# Side-chain replacements in an antibody Fv against a DUF4440 protein

The starting design is an antibody Fv that sits across a helical stretch of a DUF4440 domain-containing protein from Syntrophoarchaeum. All structures and binding effects described here are computed, and none has been tested by experiment.

Target, possibly one domain of the protein: MGLSARETLERHAKAAIEGDMDTVLKDLTPEIAENIGPVAEALAKIKPTSFEIMEEVKEGDRYIFKYRYIGSEGDLKLKTTWELQGDQWKVVAAEPL

Starting design: VH: EVQLVQSGAEVKKPGESLRISCKGSGYSITTDFVEWVRQMPGKGLEWMGDIIPLLDVITYSPSFQGHVTISADKSISTAYLQWSSLKASDTAMYYCARKRYSREGFSIYWGQGTLVTVSS VL: DIVMTQTPLSLPVTPGEPASISCKSSQSLLSIWLGDDLLTWYLQKPGQSPQLLIYWASNRASGVPDRFSGSGSGTDFTLKISRVEAEDVGVYYCQNSNNLPYTFGQGTKLEIK

Predicted starting complex, target first:
Amino acid sequence: MGLSARETLERHAKAAIEGDMDTVLKDLTPEIAENIGPVAEALAKIKPTSFEIMEEVKEGDRYIFKYRYIGSEGDLKLKTTWELQGDQWKVVAAEPL
Amino acid sequence: EVQLVQSGAEVKKPGESLRISCKGSGYSITTDFVEWVRQMPGKGLEWMGDIIPLLDVITYSPSFQGHVTISADKSISTAYLQWSSLKASDTAMYYCARKRYSREGFSIYWGQGTLVTVSS
Amino acid sequence: DIVMTQTPLSLPVTPGEPASISCKSSQSLLSIWLGDDLLTWYLQKPGQSPQLLIYWASNRASGVPDRFSGSGSGTDFTLKISRVEAEDVGVYYCQNSNNLPYTFGQGTKLEIK
Repeated sequence: MGLSARETLERHAKAAIEGDMDTVLKDLTPEIAENIGPVAEALAKIKPTSFEIMEEVKEGDRYIFKYRYIGSEGDLKLKTTWELQGDQWKVVAAEPL
Repeated sequence: EVQLVQSGAEVKKPGESLRISCKGSGYSITTDFVEWVRQMPGKGLEWMGDIIPLLDVITYSPSFQGHVTISADKSISTAYLQWSSLKASDTAMYYCARKRYSREGFSIYWGQGTLVTVSS
Repeated sequence: DIVMTQTPLSLPVTPGEPASISCKSSQSLLSIWLGDDLLTWYLQKPGQSPQLLIYWASNRASGVPDRFSGSGSGTDFTLKISRVEAEDVGVYYCQNSNNLPYTFGQGTKLEIK
């Protein structure tokens, strides 16, 4: 790929909005991917139409983003930590805000 | 095994407050969805609302918005349904239901119900 | 608000015969995030809490006999019981879990005649 961490997050969030959960899964480490069911149901509930990056912080080799999905039925706010693994950024930690 | 245990039956008067509970045992409700459902005597099931404790997302049916409060205490795996001022028309059976995702599929577990009687 | 319409509302059945219950929604129940129709079927036996039969239109819940099957998509859904047994008596409900509010159908009371 060659995308920055921020560009990867933007692709990731756009995929989630579009219901392309296969692309969403590819950005996750296996440990994070195990929780995709509850996240997918939350997305199905709020029906997001856009997202917004609220905060970007670089800590060493990691990027930490706070961002939200904005939907007709509500918002979903997340804090995700990204590491470059090979030439691809992966989510290695995720938590709600 | 997995259980949802609701608080016991209540007899109340109009205007009184009440909080009933739904406790999960053997797991945390923080990764689940908890719904509240009303069944008036002799009637069908009515969706009241739900909570996703992990995400702090609470949704109400318009019929119950402003009349009840749904909440959860993640530290003790308990969801709550609360009235600040009961009406006689609140007389009903109240169920909680827990939706759970796993690698083996989707499950819904129901509590045993809490009978609430509101009479003058 | 999304309307969930069940037919019939009363279903007397002879043991061993098939039964069929229709549930129609006023809006599509297809979720692009879950990749399925978010229609759930429950049975409430007399004096009991509801129990899950079918989730997402056609998936039989763990422990549910294979004589129960769900089908349909979009707005039209069907629950079938291939051979009704005495233990199947109760009220059957469909529920929409895609469009708020997550309304139930009116219920179908299945009785042995």

Binder residues are labeled HC (heavy chain) or LC (light chain) and numbered sequentially along each chain, not by an antibody scheme.

HC Asp50 and HC Lys99 form salt bridges with target Lys45 and Glu41, respectively. HC Phe33 and HC Tyr101 also meet Glu41, while HC Val57 rests against Lys45 and HC Leu55 against target Leu76. LC Trp33 hydrogen-bonds to the backbone of target Ala16 and lies against Leu43, Ala44, Lys47 and Pro48, with LC Leu34 beside it on the helix. Each variant is compared with the current lead, initially this design.

## 1. HC position 106

Changing HC phenylalanine 106 to leucine leaves predicted binding about the same. Neither side chain makes a stable target contact from this CDR-H3 position, which may be why a smaller hydrophobic group serves equally well. The replacement is not kept.

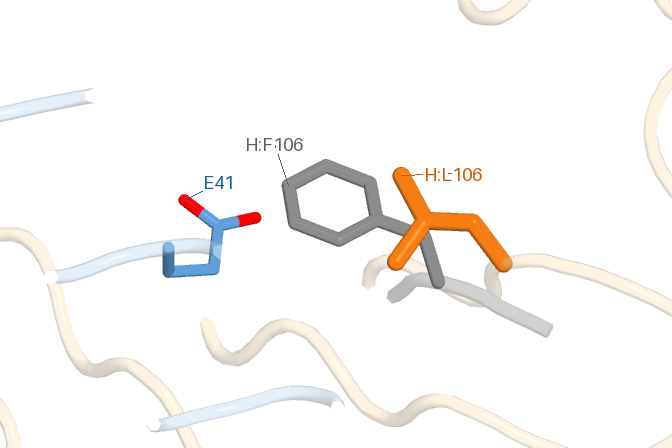
HC phenylalanine 106 to leucine near target Glu41, with the old side chain gray, the new one orange and the target blue. These views use one predicted model apiece and draw its polar contacts as dashes; the text follows the consensus of the predictions, so the two can differ.

## 2. HC position 57

The replacement of HC valine 57 to alanine is expected to hurt greatly and is dropped. Valine in CDR-H2 rests against target Lys45, whereas the alanine variant cannot be placed reliably on the target. The branched side chain may also support its own loop, but the contacts do not establish a cause.

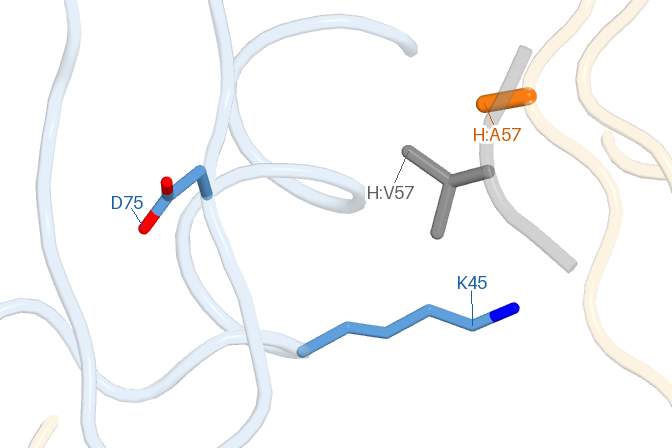
HC valine 57 to alanine, with target Lys45 and Asp75.

## 3. HC positions 52 and 101

A variant combining HC isoleucine 52 to valine with HC tyrosine 101 to methionine is predicted to bind far more weakly and is discarded. In CDR-H3, tyrosine covers target Gly37 and Glu41 and hydrogen-bonds to the latter, but methionine reaches only Gly37. In CDR-H2, valine loses isoleucine's faint touch on target Lys45, and HC Val57 also leaves that lysine. A flexible chain may cover the helix less well than a flat ring, though either replacement could be responsible.

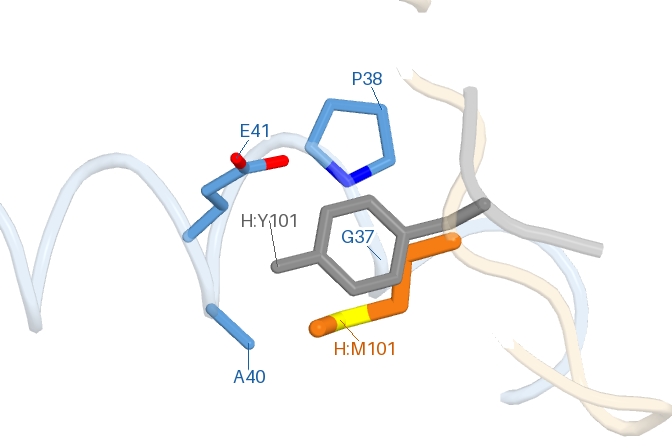
HC tyrosine 101 to methionine, with target Gly37, Pro38, Ala40 and Glu41.

## 4. HC position 31 and LC position 100

Together, HC threonine 31 to glycine and LC leucine 100 to tyrosine are far inferior by the score, and neither is kept. The CDR-H1 threonine grazes target Pro38 and the CDR-L3 leucine lies against target Glu73, but the variant has no dependable binding pose. Glycine could loosen its loop, or tyrosine could crowd the interface.

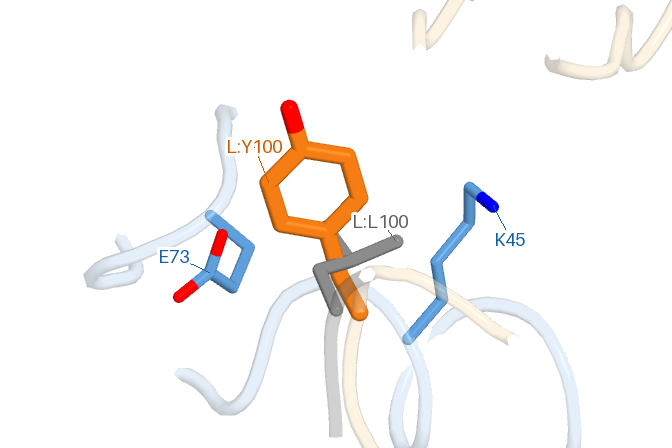
LC leucine 100 to tyrosine near target Lys45 and Glu73, with the variant laid onto the earlier design's pose.

## 5. HC position 103

With HC arginine 103 to histidine, the score is essentially unchanged, so the starting design remains the current lead. Arginine in CDR-H3 lies against target Glu34, while the shorter histidine has no consistent partner. Despite the opposite charges, the original contact appears to contribute little.

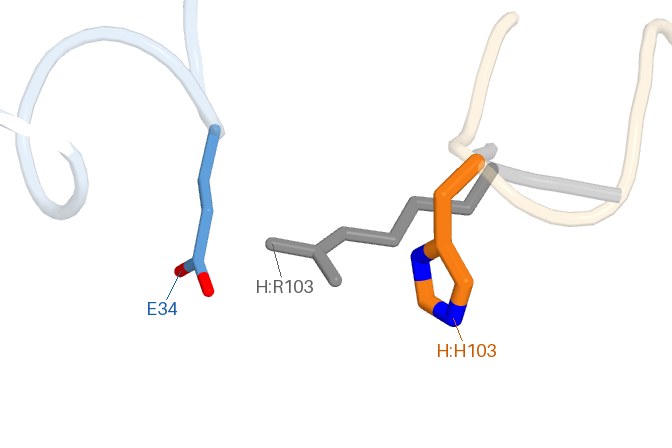
HC arginine 103 to histidine, with target Glu34.

## 6. HC position 100 and LC position 100

Pairing HC arginine 100 to histidine with LC leucine 100 to asparagine is expected to help, and this variant becomes the current lead. Neither residue at the CDR-H3 position engages the target steadily. The LC asparagine only brushes target Glu73, where leucine was well seated, and HC Val57 loses target Lys45. These contacts do not explain the gain. They do suggest that the cost of alanine at HC position 57 involves more than its contact with Lys45.

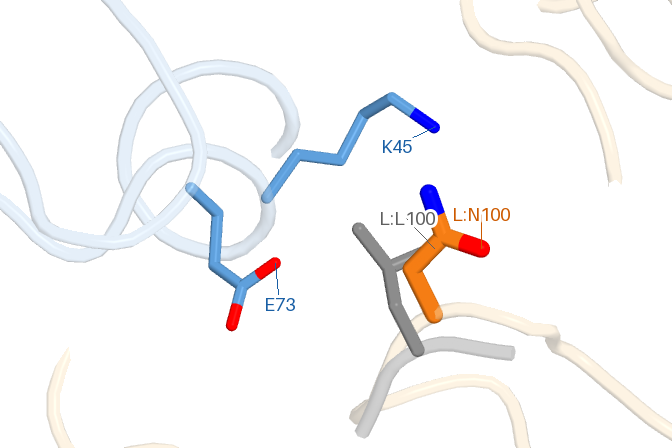
LC leucine 100 to asparagine, with target Lys45 and Glu73.

## 7. HC positions 50 and 55

Two CDR-H2 replacements, HC aspartate 50 to asparagine and HC leucine 55 to proline, give a variant predicted to bind much more weakly, and both are dropped. Neutral asparagine loses the salt bridge to target Lys45. The Fv adopts a different pose, with proline against target Leu25 instead of leucine against Val39 and Leu76. Lost charge pairing, lost hydrophobic contact and proline's backbone constraint are all plausible causes.

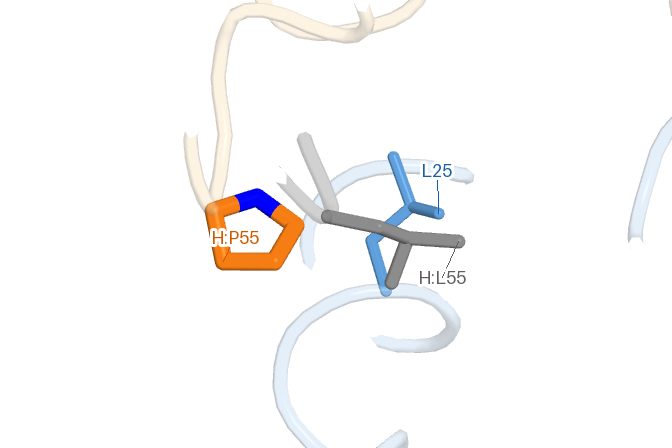
HC leucine 55 to proline near target Leu25, with the old binder laid onto the new pose.

## 8. LC positions 33 and 34

In CDR-L1, LC tryptophan 33 to isoleucine with LC leucine 34 to valine is expected to hurt severely, and the current lead stands. Tryptophan spans target Leu43, Ala44, Lys47 and Pro48 and hydrogen-bonds to the Ala16 backbone, while leucine covers Ala40 and Ala44. No reliable pose emerges for the variant. The two smaller side chains probably underfill this patch, and isoleucine has no side-chain hydrogen-bond donor.

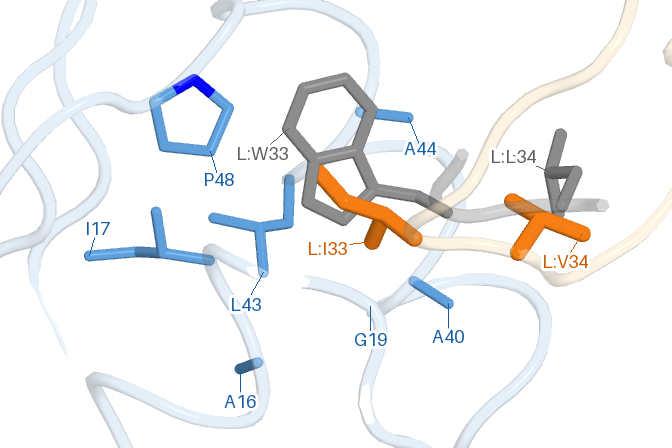
LC tryptophan 33 to isoleucine and leucine 34 to valine, with target residues including Ala16, Ala40, Leu43, Ala44 and Pro48.

## 9. LC positions 32 and 34

The variant carrying LC isoleucine 32 to threonine and LC leucine 34 to glutamate is inferior by the score and is not adopted. Threonine gives up target Gly19 and just reaches Lys47, while glutamate retains Ala44 but loses Ala40. HC Tyr101 also leaves target Gly37. New contacts from HC Ile52 to target Pro38, and from LC Trp33 to Gly19 and Met21, apparently do not compensate. One possible cost is placing a negative charge on a nonpolar patch near target Glu41.

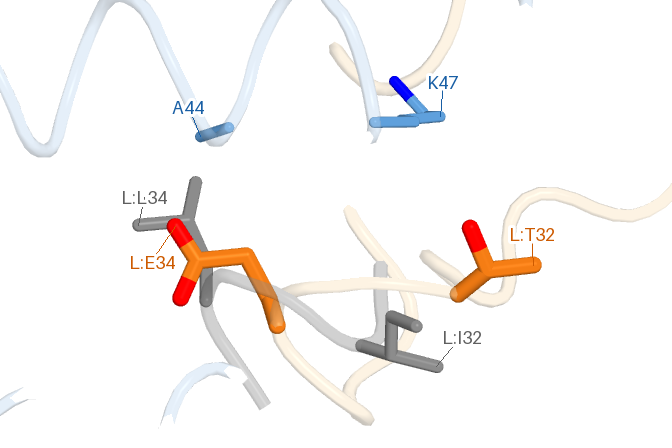
LC isoleucine 32 to threonine and leucine 34 to glutamate near target Ala44 and Lys47, with the old binder laid onto the new pose.

## 10. LC position 37

Changing LC aspartate 37 to serine is expected to hurt, so aspartate stays. Neither residue holds a contact with the target, leaving the result unexplained at the interface. The carboxylate might help organize CDR-L1.

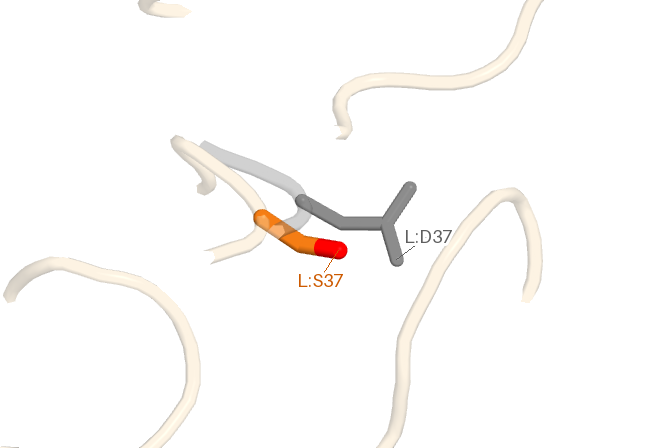
LC aspartate 37 to serine, with no target residue close enough to be drawn.

## 11. LC positions 30 and 100

With LC leucine 30 to tyrosine and LC asparagine 100 to leucine, the Fv is predicted to bind more tightly and becomes the current lead. The restored leucine lies against target Lys45 and Glu73, plausibly along their aliphatic portions, and HC Thr59 gains contact with Lys45. Position 30 in CDR-L1 has no stable target contact before or after. Fuller packing around Lys45 could account for the gain, but an indirect effect of tyrosine cannot be excluded.

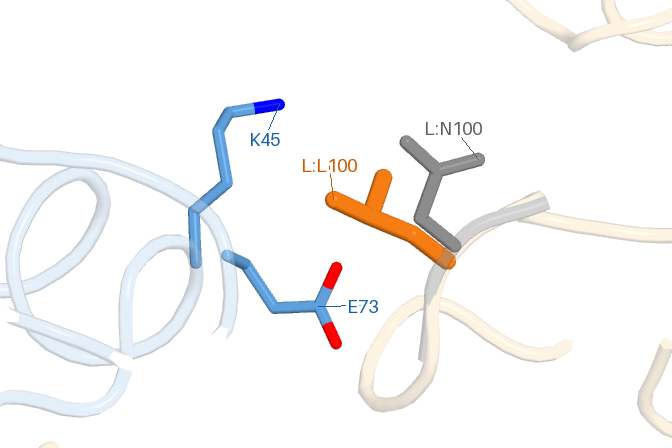
LC asparagine 100 to leucine, with target Lys45 and Glu73.

## 12. HC position 101 and LC position 34

Combining HC tyrosine 101 to tryptophan with LC leucine 34 to isoleucine makes little difference to the score, and neither is carried forward. Tryptophan still covers target Gly37 and Glu41 but loses Pro38 and the hydrogen bond to Glu41. Isoleucine keeps target Ala40 and loses Ala44. Unless the two effects offset each other, aromatic coverage at HC position 101 may matter more than the hydrogen bond.

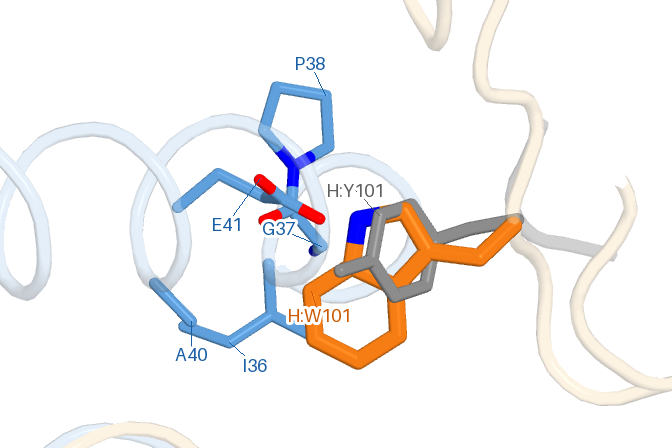
HC tyrosine 101 to tryptophan, with target Ile36, Gly37, Pro38, Ala40 and Glu41.

## 13. HC position 33

On its own, HC phenylalanine 33 to isoleucine is superior by the score and gives a new current lead. Phenylalanine in CDR-H1 meets target Glu41 and Lys45, whereas isoleucine meets Pro38 and Glu41. The compact, branched side chain may fit better against the nonpolar proline ring while leaving room around Lys45.

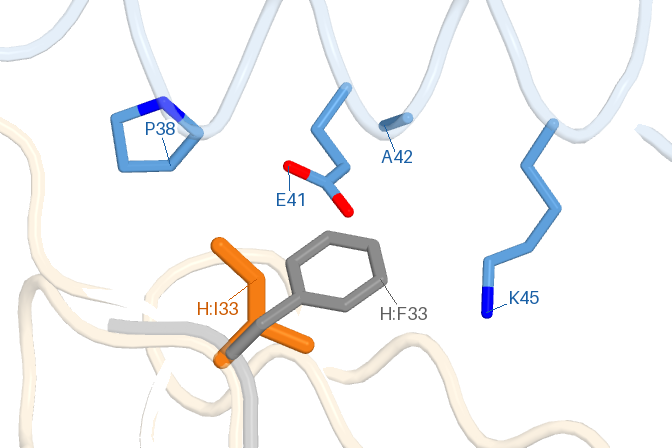
HC phenylalanine 33 to isoleucine, with target Pro38, Glu41, Ala42 and Lys45.

## 14. HC position 31

Predicted binding holds about level with HC threonine 31 to serine, which is not kept. Threonine lightly touches target Asn35 and Pro38, and serine only Pro38. HC Leu54 also loses its contact with Pro38. The threonine methyl group seems dispensable at this edge of the interface.

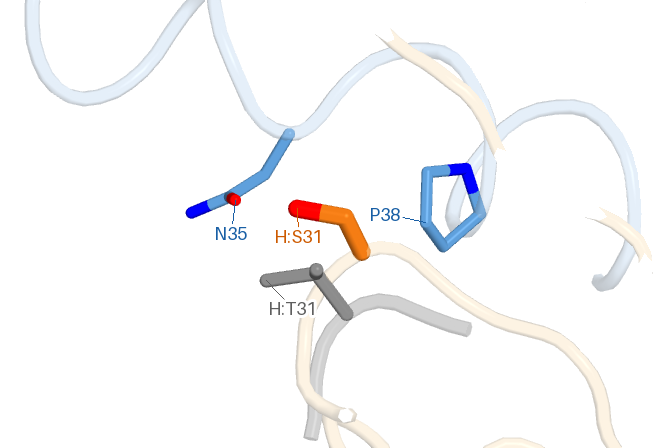
HC threonine 31 to serine, with target Asn35 and Pro38.

## 15. LC positions 32 and 33

LC isoleucine 32 to leucine together with LC tryptophan 33 to phenylalanine is expected to hurt substantially, and the pair is dropped. Leucine loses isoleucine's contacts with target Glu18 and Gly19. Phenylalanine lacks the indole NH, and the hydrogen bond to target Ala16 disappears. Its ring keeps Leu43 but trades Ala44, Lys47 and Pro48 for Met21 and Ala40. LC Asn98 also loses its hydrogen bonds to target Lys47, and HC Leu54 leaves Pro38. Tryptophan may hold this region in register, though its role is not isolated.

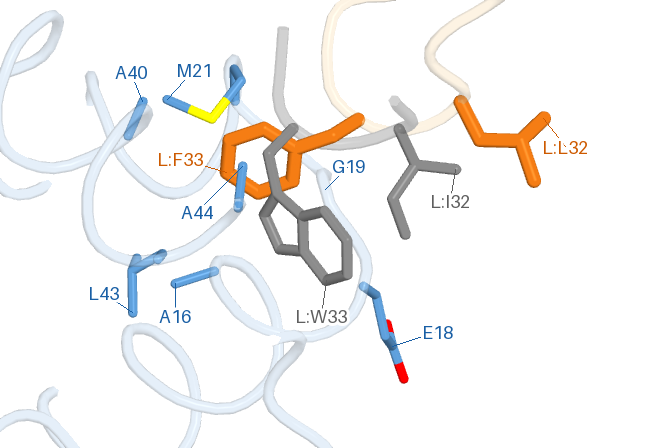
LC isoleucine 32 to leucine and tryptophan 33 to phenylalanine, with target residues including Ala16, Glu18, Gly19, Met21 and Leu43.

## 16. HC position 33 and LC position 34

A variant with HC isoleucine 33 to histidine and LC leucine 34 to phenylalanine is predicted to bind more weakly and is not adopted. Histidine hydrogen-bonds to target Glu41 but leaves Pro38, and phenylalanine adds Glu41 to its contacts with Ala40 and Ala44. HC Lys99 loses its salt bridge to Glu41, suggesting that one or both rings crowd the glutamate. HC Ile52 takes over from HC Tyr101 at target Pro38, as HC Val57 does from HC Thr59 at Lys45.

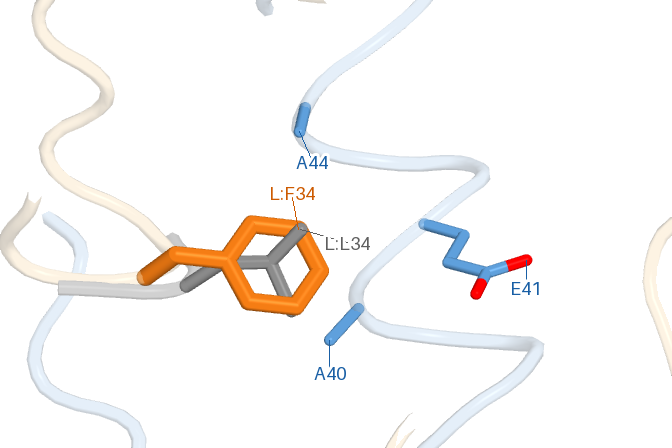
LC leucine 34 to phenylalanine, with target Ala40, Glu41 and Ala44.

## The final design and what the target favors

The best design is variant 13, which is far superior to the start by the score and has a confidently modeled interface. It carries HC phenylalanine 33 to isoleucine, HC arginine 100 to histidine and LC leucine 30 to tyrosine, with LC position 100 back at leucine. Only the first of these is tested alone, and the other two have no steady target contact in the variants that introduce them.

Final design: VH: EVQLVQSGAEVKKPGESLRISCKGSGYSITTDIVEWVRQMPGKGLEWMGDIIPLLDVITYSPSFQGHVTISADKSISTAYLQWSSLKASDTAMYYCARKHYSREGFSIYWGQGTLVTVSS VL: DIVMTQTPLSLPVTPGEPASISCKSSQSLYSIWLGDDLLTWYLQKPGQSPQLLIYWASNRASGVPDRFSGSGSGTDFTLKISRVEAEDVGVYYCQNSNNLPYTFGQGTKLEIK

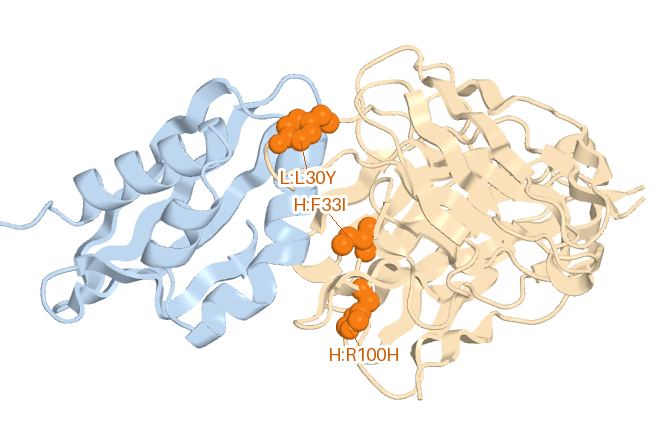
The final complex, with the target pale blue, the binder pale orange and side chains that differ from the start as orange spheres.

The predictions favor a binder that pairs both charges on the target helix, with HC Lys99 opposite Glu41 and HC Asp50 opposite Lys45. Around these salt bridges they favor a compact hydrophobic residue at HC position 33 against target Pro38 and an aromatic ring at HC position 101 over Gly37 and Glu41. In the final model, HC Leu55 covers target Val39 and Leu76, while HC Thr59 and LC Leu100 both meet Lys45.

On the light chain, the favored arrangement has tryptophan at position 33, combining broad packing with a hydrogen bond to the target Ala16 backbone. Beside it are isoleucine at position 32 against target Glu18 and Gly19, a medium-sized aliphatic residue at position 34 on the alanine patch, and Asn98 hydrogen-bonded to target Lys47.

The predictions argue against shrinking LC Trp33, neutralizing HC Asp50, crowding target Glu41 or placing a negative charge on the alanine patch, although each of these lessons rests on paired replacements. Single replacements also disfavor alanine at HC position 57 and serine at LC position 37, so a residue with little target contact is not necessarily free to change.